How do you get an antibody to hold a surface where positively charged arginines sit right beside exposed hydrophobic side chains? The charges need partners or water, while the greasy parts need covering, and the same few loops have to do both. That is the problem at this largely helical site on an anti-sigma factor antagonist from Pseudonocardiaceae.

Target sequence: MAEPMGQPSPILDINVTRTGDVLAVAVTGELDIDTVPEVRAAISSGLSDPTSALVLDLSEIGFFSSAGLSLLLETRGRVGTLAIVATQRAVLRPIQLTSIAPLLNVFGSVDGALASIPSVQGAGQPK

Starting Fv: VH: QVQLVQSGAEVKKPGASVKVSCKAFGYTPTNNEIHWVRQAPGQGLEWVGWINPNSGNTNYAQKFQGRVTMTRDTSISTAYMELSRLRSDDTAVYYCARENDDIGAFDIWGQGTMVTVSS VL: DIQMTQSPSSVSASVGDRVTIACRASESILKLLNWYQQRPGKAPQLLIYAASNLQSGVPSRFSGSGSGTDFTLTINSLQPEDFATYYCQQFLYDKSTFGGGTKLEIK

Modelled complex:
Amino acid sequence: MAEPMGQPSPILDINVTRTGDVLAVAVTGELDIDTVPEVRAAISSGLSDPTSALVLDLSEIGFFSSAGLSLLLETRGRVGTLAIVATQRAVLRPIQLTSIAPLLNVFGSVDGALASIPSVQGAGQPK
Amino acid sequence: QVQLVQSGAEVKKPGASVKVSCKAFGYTPTNNEIHWVRQAPGQGLEWVGWINPNSGNTNYAQKFQGRVTMTRDTSISTAYMELSRLRSDDTAVYYCARENDDIGAFDIWGQGTMVTVSS
Amino acid sequence: DIQMTQSPSSVSASVGDRVTIACRASESILKLLNWYQQRPGKAPQLLIYAASNLQSGVPSRFSGSGSGTDFTLTINSLQPEDFATYYCQQFLYDKSTFGGGTKLEIK
């Protein structure tokens, strides 16, 4: 039986929202070689509109592989500001142990990540 | 000196449960995950899972999911591993080990607890 | 799940020999590979972490190398106390796994 591209991972859920020029992508499940392509596609689709910052919420990721690390570094090069939300050991530990932590902006909450993003020129800014 | 001291050997019948303890000495033991690793006679090392003694969070190897429970008592710096519905192939030495978060490795190991499951 | 394959499963060598033990991961674990030594009847002891870093107190005749999927442990000029079983361990992922072990026996 031929499996479709990006066969349903056991549990992968991607929620994309936008407020002005800030794109937010929340991912639930596992981030590995089989699931990263779906997340990349979702990010690419969202970035088709002008985007100054991306909040990538990984707080519900239970497994995070070297493919996930590569996605983070790749995505960092695609936006002006990347803010990563990570609370679980599965995500935090690989970042800490692989010396890429200084290259990333990692936050403990979505609110903290959003607060870190400069809100200039009023585009999409709530009052 | 830093060490982990485990409870003594256990002999159990199939279908029973066993609870092994691992008491930490010589450091403040609330932030380093405690891992459990077993070794059947003449065999290699098999990772069972970890517990964070501060938060109580756990993660188990798929093979043991549903049969293993890891707990802790922070007041006595002790972690526990309970394995239920024992069978003869659970006969092994069970080790606890401390993860050193700075280096990502098990730098301190308990002496091991032999669990024998026999009919 | 990450599978770790060690080879050889056993090796016979003489004091003074150089021995190389291999460990292969089923997918990239970057450099997050540890080596442990287990002498008969004893708990394992950490030798090397992050592929190539010697743990404190480990003799310099031990060295590790590799990244990605292929890793080696090398012991130069074997000593009598080095006859033991050696295990690799991947620790990039939250659920760790060990290799099957390599028993080093005196010839």
């Amino acid at each position: 039986m031929a499996e479709p591209m990006g066969q349903p991972s056991p549990i992968l859920d991607i929620n994309v929202t936008r407020t002005g020029d800030v794109l937010a992508v929340a991912v639930t499940g596992e981030l590995d070689i089989d699931t990263v392509p779906e997340v990349r596609a979702a990010i690419s689709s969202g970035l088709s509109d002008p985007t100054s910052a991306l909040v990538l919420d990984l707080s519900e990721i239970g497994f995070f592989s070297s493919a996930g690390l590569s996605l983070l570094l790749e995505t960092r090069g695609r936006v002006g500001t990347l803010a990563i939300v990570a609370t679980q050991r599965a995500v935090l530990r690989p970042i800490q142990l692989t010396s890429i932590a200084p290259l990333l902006n990692v936050f403990g909450s979505v609110d903290g990540a959003l607060a870190s993003i400069p809100s200039v020129q009023g585009a999409g800014q709530p009052k | 000196q830093v060490q982990l001291v485990q409870s003594g050997a256990e002999v159990k019948k199939p279908g029973a449960s066993v609870k092994v303890s691992c008491k930490a000495f010589g450091y403040t033991p609330t932030n380093n995950e405690i891992h459990w690793v077993r070794q059947a006679p003449g065999q290699g090392l098999e990772w069972v899972g970890w517990i964070n003694p501060n938060s109580g969070n756990t993660n188990y190897a798929q093979k043991f999911q549903g049969r293993v429970t890891m707990t802790r008592d922070t007041s006595i710096s002790t972690a526990y591993m309970e394995l239920s519905r024992l069978r003869s192939d659970d006969t092994a030495v069970y080790y606890c080990a401390r993860e050193n978060d700075d280096i990502g490795a098990f730098d301190i190991w308990g002496q091991g607890t032999m669990v024998t499951v026999s009919s | 799940d990450i599978q770790m394959t060690q080879s050889p499963s056993s090796v016979s060598a003489s004091v003074g020999d150089r021995v190389t033990i291999a460990c292969r991961a089923s997918e990239s674990i970057l450099k997050l590979l540890n080596w442990y030594q287990q002498r008969p009847g004893k708990a394992p002891q950490l030798l090397i972490y992050a592929a190539s870093n010697l743990q404190s107190g480990v003799p310099s005749r031990f060295s590790g190398s590799g990244s990605g999927t292929d890793f080696t442990l090398t012991i130069n000029s074997l000593q009598p106390e080095d006859f033991a079983t050696y295990y690799c361990q991947q620790f990039l992922y939250d659920k760790s796994t060990f290799g099957g072990g390599t028993k080093l026996e005196i010839k």

However reasonable they look, all structures and binding effects here are computed, not measured. Antibody residues carry HC or LC for the heavy or light chain, and numbering runs sequentially along each chain, not by an antibody scheme. Each step makes one mutation in the parent, meaning the best design so far.

At the start, HC E33, HC E99 and LC D94 form salt bridges with target R89, and HC W50 lies against it. HC E99 also pairs with target R93. LC L32 covers target L97 and T98, while LC L92 and LC Y93 reach the target loop running from F63 to S65 and the helical residues nearby.

The first step, LC L32→Y, is predicted to be deleterious. The leucine, in CDR-L1, rests against target L97 and T98, whereas the tyrosine variant cannot be placed reliably on the target. A long, rigid ring may not fit where a compact aliphatic side chain does, though there are no new contacts to check that against. The leucine stays.

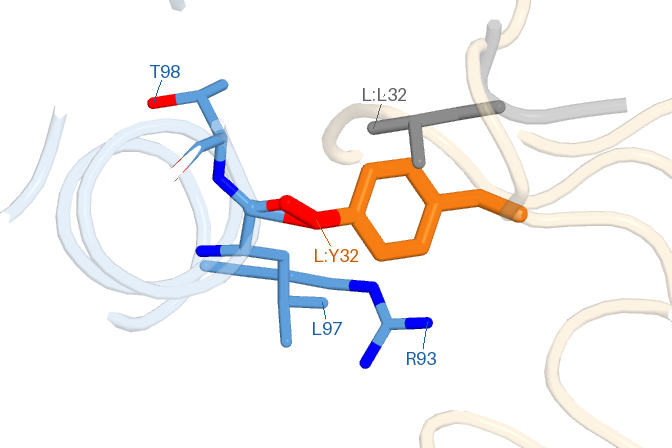
LC L32→Y, with the old side chain in gray, the new one in orange, and target R93, L97 and T98 in blue. The close-ups each come from a single predicted structure, whose polar contacts are dashed; the text counts only contacts that most of the models share.

HC E99→D comes out neutral by the score. This CDR-H3 acid loses a methylene but still bridges to target R89 and R93, and HC D101 picks up a salt bridge to R93. In this background the shorter side chain seems adequate but offers no advantage, so the parent keeps glutamate.

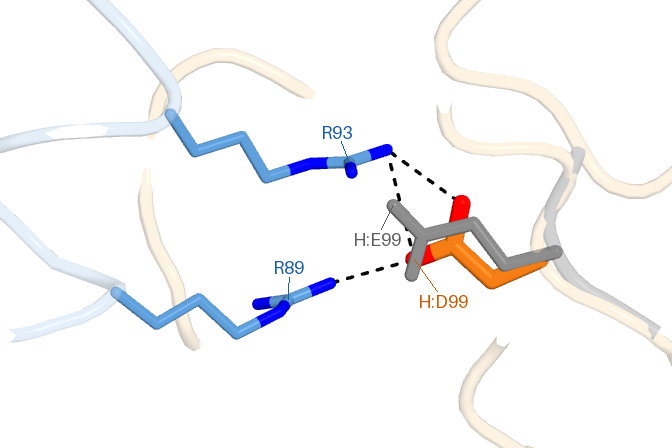
HC E99→D beside target R89 and R93, with the old binder laid onto the new pose.

With HC E33→Y, the design is superior by the score. The CDR-H1 glutamate both lies against target R89 and pairs with its charge; tyrosine keeps the packing and gives up the salt bridge. Aromatic rings are good partners for arginine, and with other acids already around R89, a ring may be worth more than another carboxylate. This variant becomes the parent.

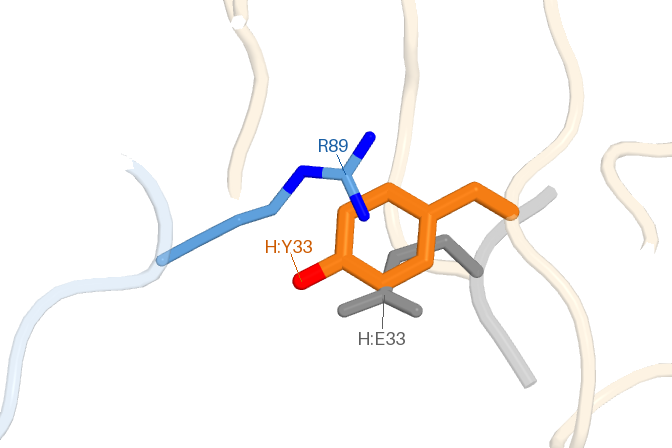
HC E33→Y next to target R89.

HC D101→L is predicted to be strongly deleterious. In the parent this CDR-H3 aspartate only grazes target L97, yet the leucine variant yields no trustworthy complex. So light a contact does not explain the loss. The aspartate may support the loop's shape or suit the positive surroundings, and it is retained.

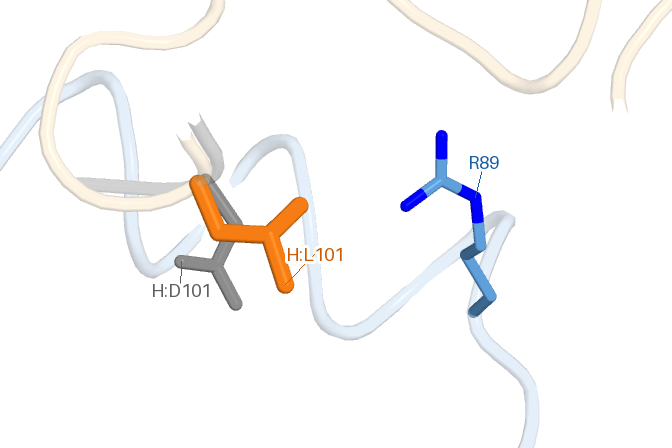
HC D101→L and target R89, with the variant laid onto the parent's pose.

Next comes HC Y33→R, which is far inferior by the score. The tyrosine's packing against target R89 gives way to a model with no dependable binding mode. Both an acid and an aromatic ring are accommodated here, so the likely trouble is a positive charge facing another positive charge. Tyrosine stays.

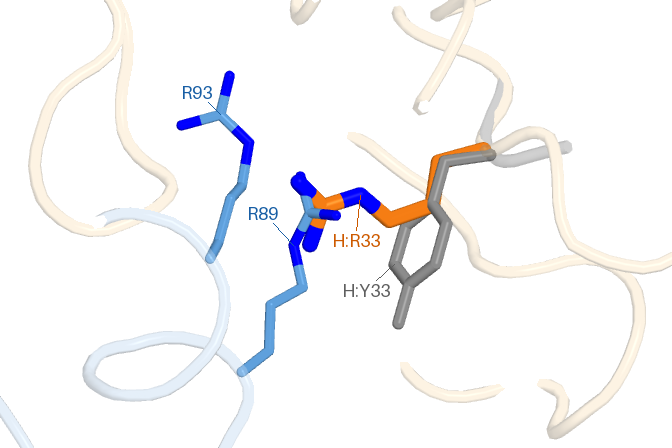
HC Y33→R near target R89 and R93, with the variant superposed on the parent's pose.

HC E99→D, now made in the parent carrying HC Y33, is predicted to be strongly deleterious. Glutamate bridges to target R89 and R93, while the aspartate variant has no convincing placement. The same mutation is neutral when HC E33 is present, which suggests that the reach of HC E99 matters more once that other acid is gone. Tolerance in one background need not transfer to another, and glutamate is kept.

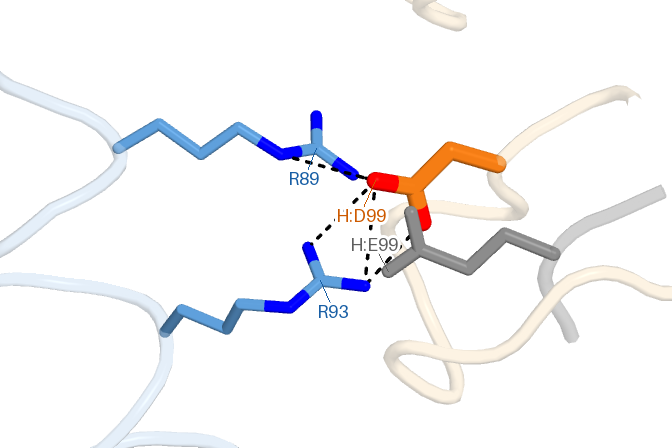
HC E99→D shown with target R89 and R93.

The score is essentially unchanged by LC Y93→S. The CDR-L3 tyrosine lies along target F63, F64 and S65, and serine keeps only the contact with F63. The ring's wider coverage of this loop apparently contributes little overall. With nothing gained, the parent stands.

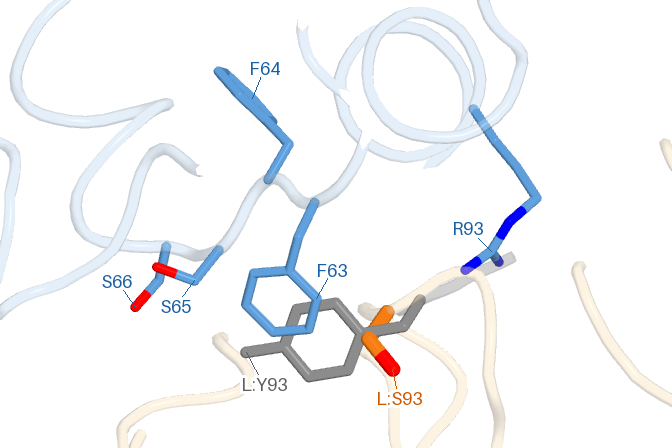
LC Y93→S with target F63, F64, S65, S66 and R93.

One position earlier, LC L92→F is predicted to be beneficial. Leucine contacts target S66 and P94; phenylalanine keeps those and extends to S65 and L69. Elsewhere, LC F91 comes to rest on target L97, and LC L30 loses a contact with target S66. The larger ring plausibly fills the space between target L69 and P94 more completely, and it is carried forward.

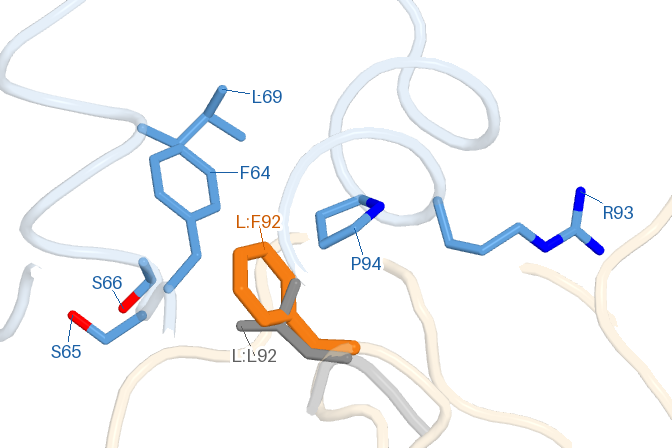
LC L92→F among target F64, S65, S66, L69, R93 and P94.

HC G104→Y leaves the design far inferior by the score. The CDR-H3 glycine sits just within reach of target R93 and L97, and with tyrosine the model finds no reliable way to dock. There may be no room for a ring, or the loop may need a backbone conformation that glycine adopts most easily. The mutation is dropped.

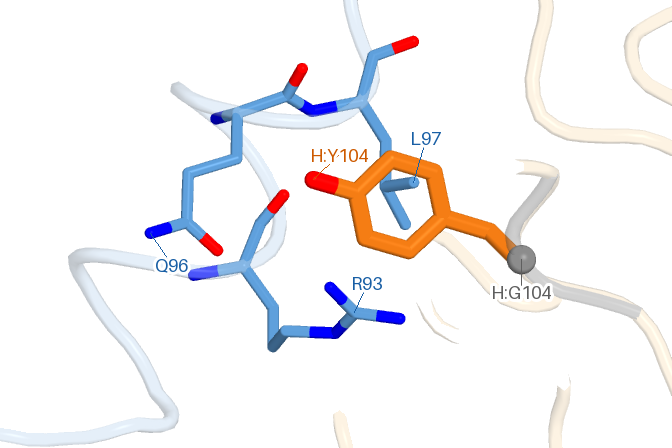
HC G104→Y near target R93, Q96 and L97, with the variant laid onto the parent's pose.

For HC D102→H, the prediction is neutral. Either side chain only brushes target L97, while LC L30 regains its contact with target S66 and LC F91 loses its packing on L97. This CDR-H3 position appears peripheral and does not seem to need its negative charge. The parent is unchanged.

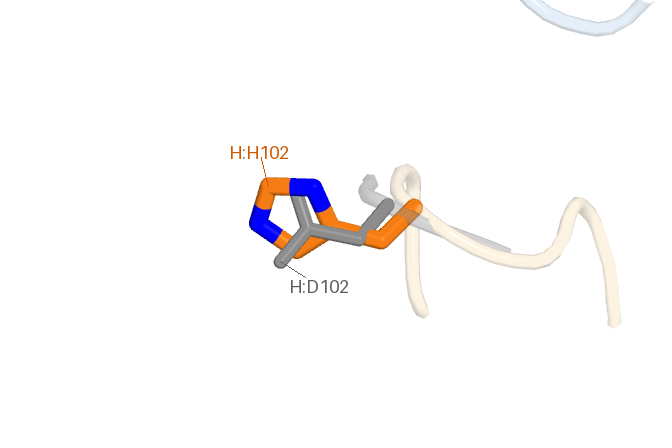
HC D102→H, with no target residue close enough to be drawn.

HC D101→Y is far inferior by the score. In the current parent the aspartate makes a backbone hydrogen bond with target R93, but the tyrosine variant gives no credible interface. Aliphatic and aromatic replacements have now both fared badly, which points to a need for a small, polar or acidic residue at this point in the loop. Aspartate remains.

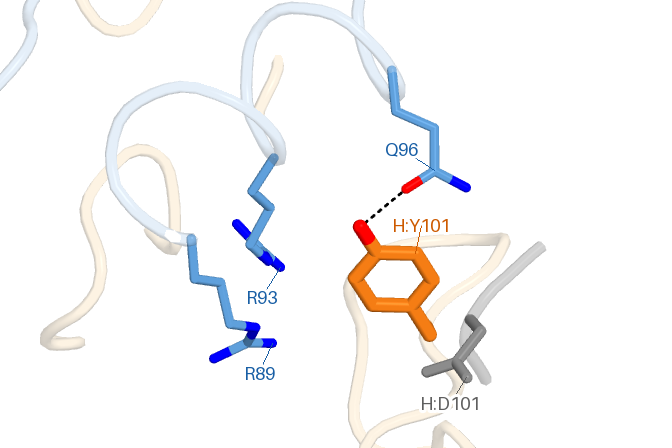
HC D101→Y with target R89, R93 and Q96.

In CDR-L3, LC F91→I is predicted to be beneficial. Phenylalanine presses against target L97, whereas isoleucine hardly reaches it in this model, and HC N100 gains a backbone hydrogen bond to target R93. One reading is that removing bulk from the light chain lets CDR-H3 settle better around that arginine. Isoleucine joins the parent.

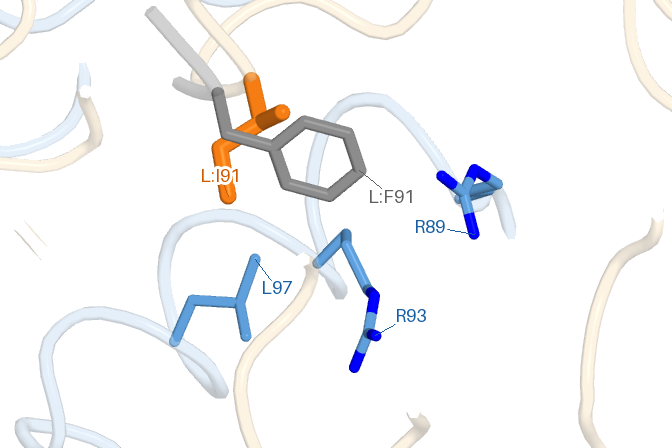
LC F91→I alongside target R89, R93 and L97.

The step HC I103→T gives a design that is superior by the score. Both residues make only glancing contact with target L97, and HC D101 loses a salt bridge to target R93, so the contacts do not account for the gain. A smaller, more polar side chain may simply suit a CDR-H3 position that buries little against the target. Threonine is carried forward.

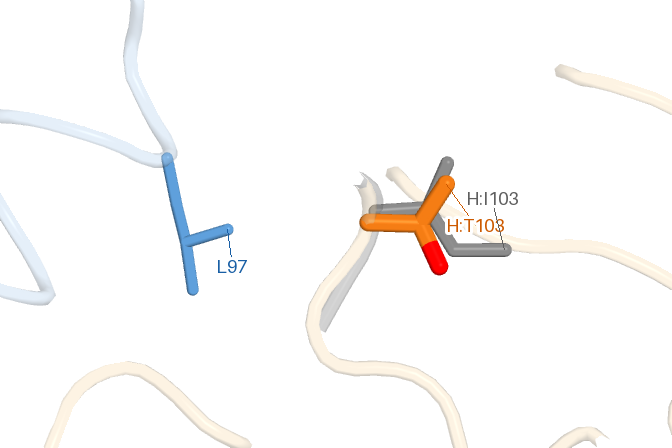
HC I103→T near target L97.

LC L32→M is inferior by the score. Methionine retains the leucine's contacts with target L97 and T98 and adds P94, so touching more of the target is not enough. Taken with the tyrosine result, this suggests that leucine's compact, branched shape fits better than a longer side chain, whether flexible or rigid. The parent keeps leucine.

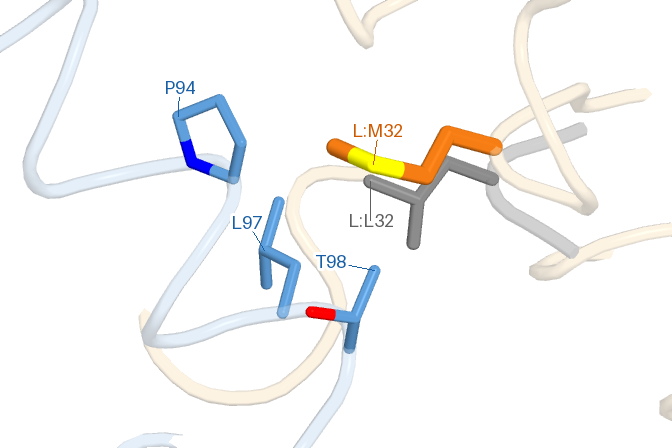
LC L32→M with target P94, L97 and T98.

The prediction for HC T103→W is deleterious. Tryptophan, like threonine, merely skims target L97, so its large ring buys no new packing. Threonine outranks both isoleucine and tryptophan, consistent with a cost for hydrophobic bulk that the target does not cover. It stays in place.

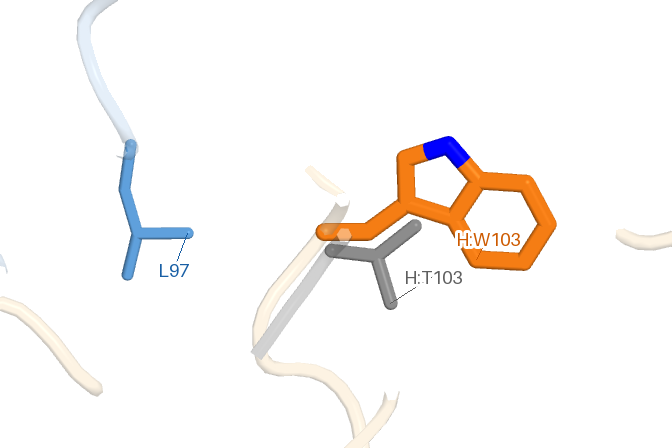
HC T103→W beside target L97.

LC F92→N is predicted to be strongly deleterious. The phenylalanine's packing across target S65, S66, L69 and P94 disappears, leaving asparagine with only a faint touch on F63. Phenylalanine is favored over both leucine and asparagine, as one would expect if this patch rewards a broad nonpolar surface. The ring is kept.

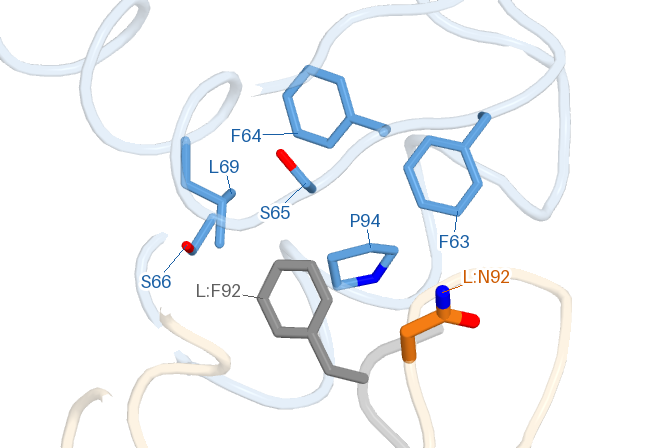
LC F92→N with target F63, F64, S65, S66, L69 and P94.

The best design overall carries HC E33→Y, HC I103→T, LC F91→I and LC L92→F. It is far superior to the start by the score, and its interface is modelled with confidence.

Final Fv: VH: QVQLVQSGAEVKKPGASVKVSCKAFGYTPTNNYIHWVRQAPGQGLEWVGWINPNSGNTNYAQKFQGRVTMTRDTSISTAYMELSRLRSDDTAVYYCARENDDTGAFDIWGQGTMVTVSS VL: DIQMTQSPSSVSASVGDRVTIACRASESILKLLNWYQQRPGKAPQLLIYAASNLQSGVPSRFSGSGSGTDFTLTINSLQPEDFATYYCQQIFYDKSTFGGGTKLEIK

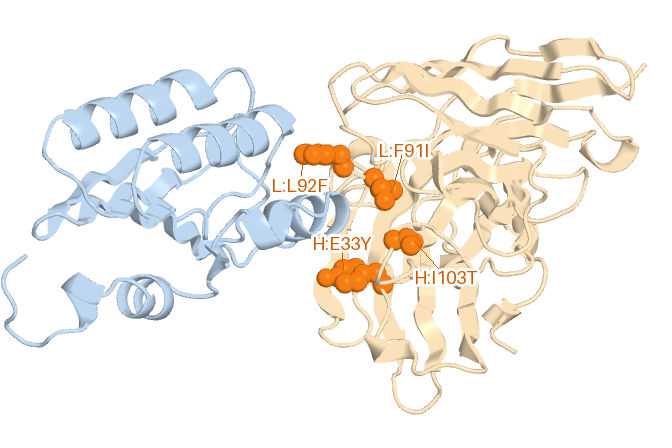
The whole final complex, with the target in pale blue, the binder in pale orange, and side chains that differ from the start as orange spheres.

What the predictions favor at the target's arginines is a mix of aromatic packing and well-placed acids. HC Y33 and HC W50 lie against target R89, LC D94 pairs with it, and HC E99 bridges to both R89 and R93, with glutamate's full length preferred once HC Y33 is present. HC N100 and HC D101 add backbone hydrogen bonds to target R93.

On the hydrophobic side, they favor an aromatic ring at LC 92 over target S65, S66, L69 and P94, leucine at LC 32 against target L97 and T98, and isoleucine over phenylalanine at LC 91, which does rest against L97 in the final model. LC S28 contributes a backbone hydrogen bond to target S66. HC 103 does best small and polar, while LC 93 and HC 102 each tolerate the one replacement tried.

The things to avoid, by these predictions, are a positive charge at HC 33, a small polar residue at LC 92, longer side chains at LC 32, and hydrophobic bulk at HC 101, HC 103 or HC 104, even where the existing residue seems hardly to touch the target.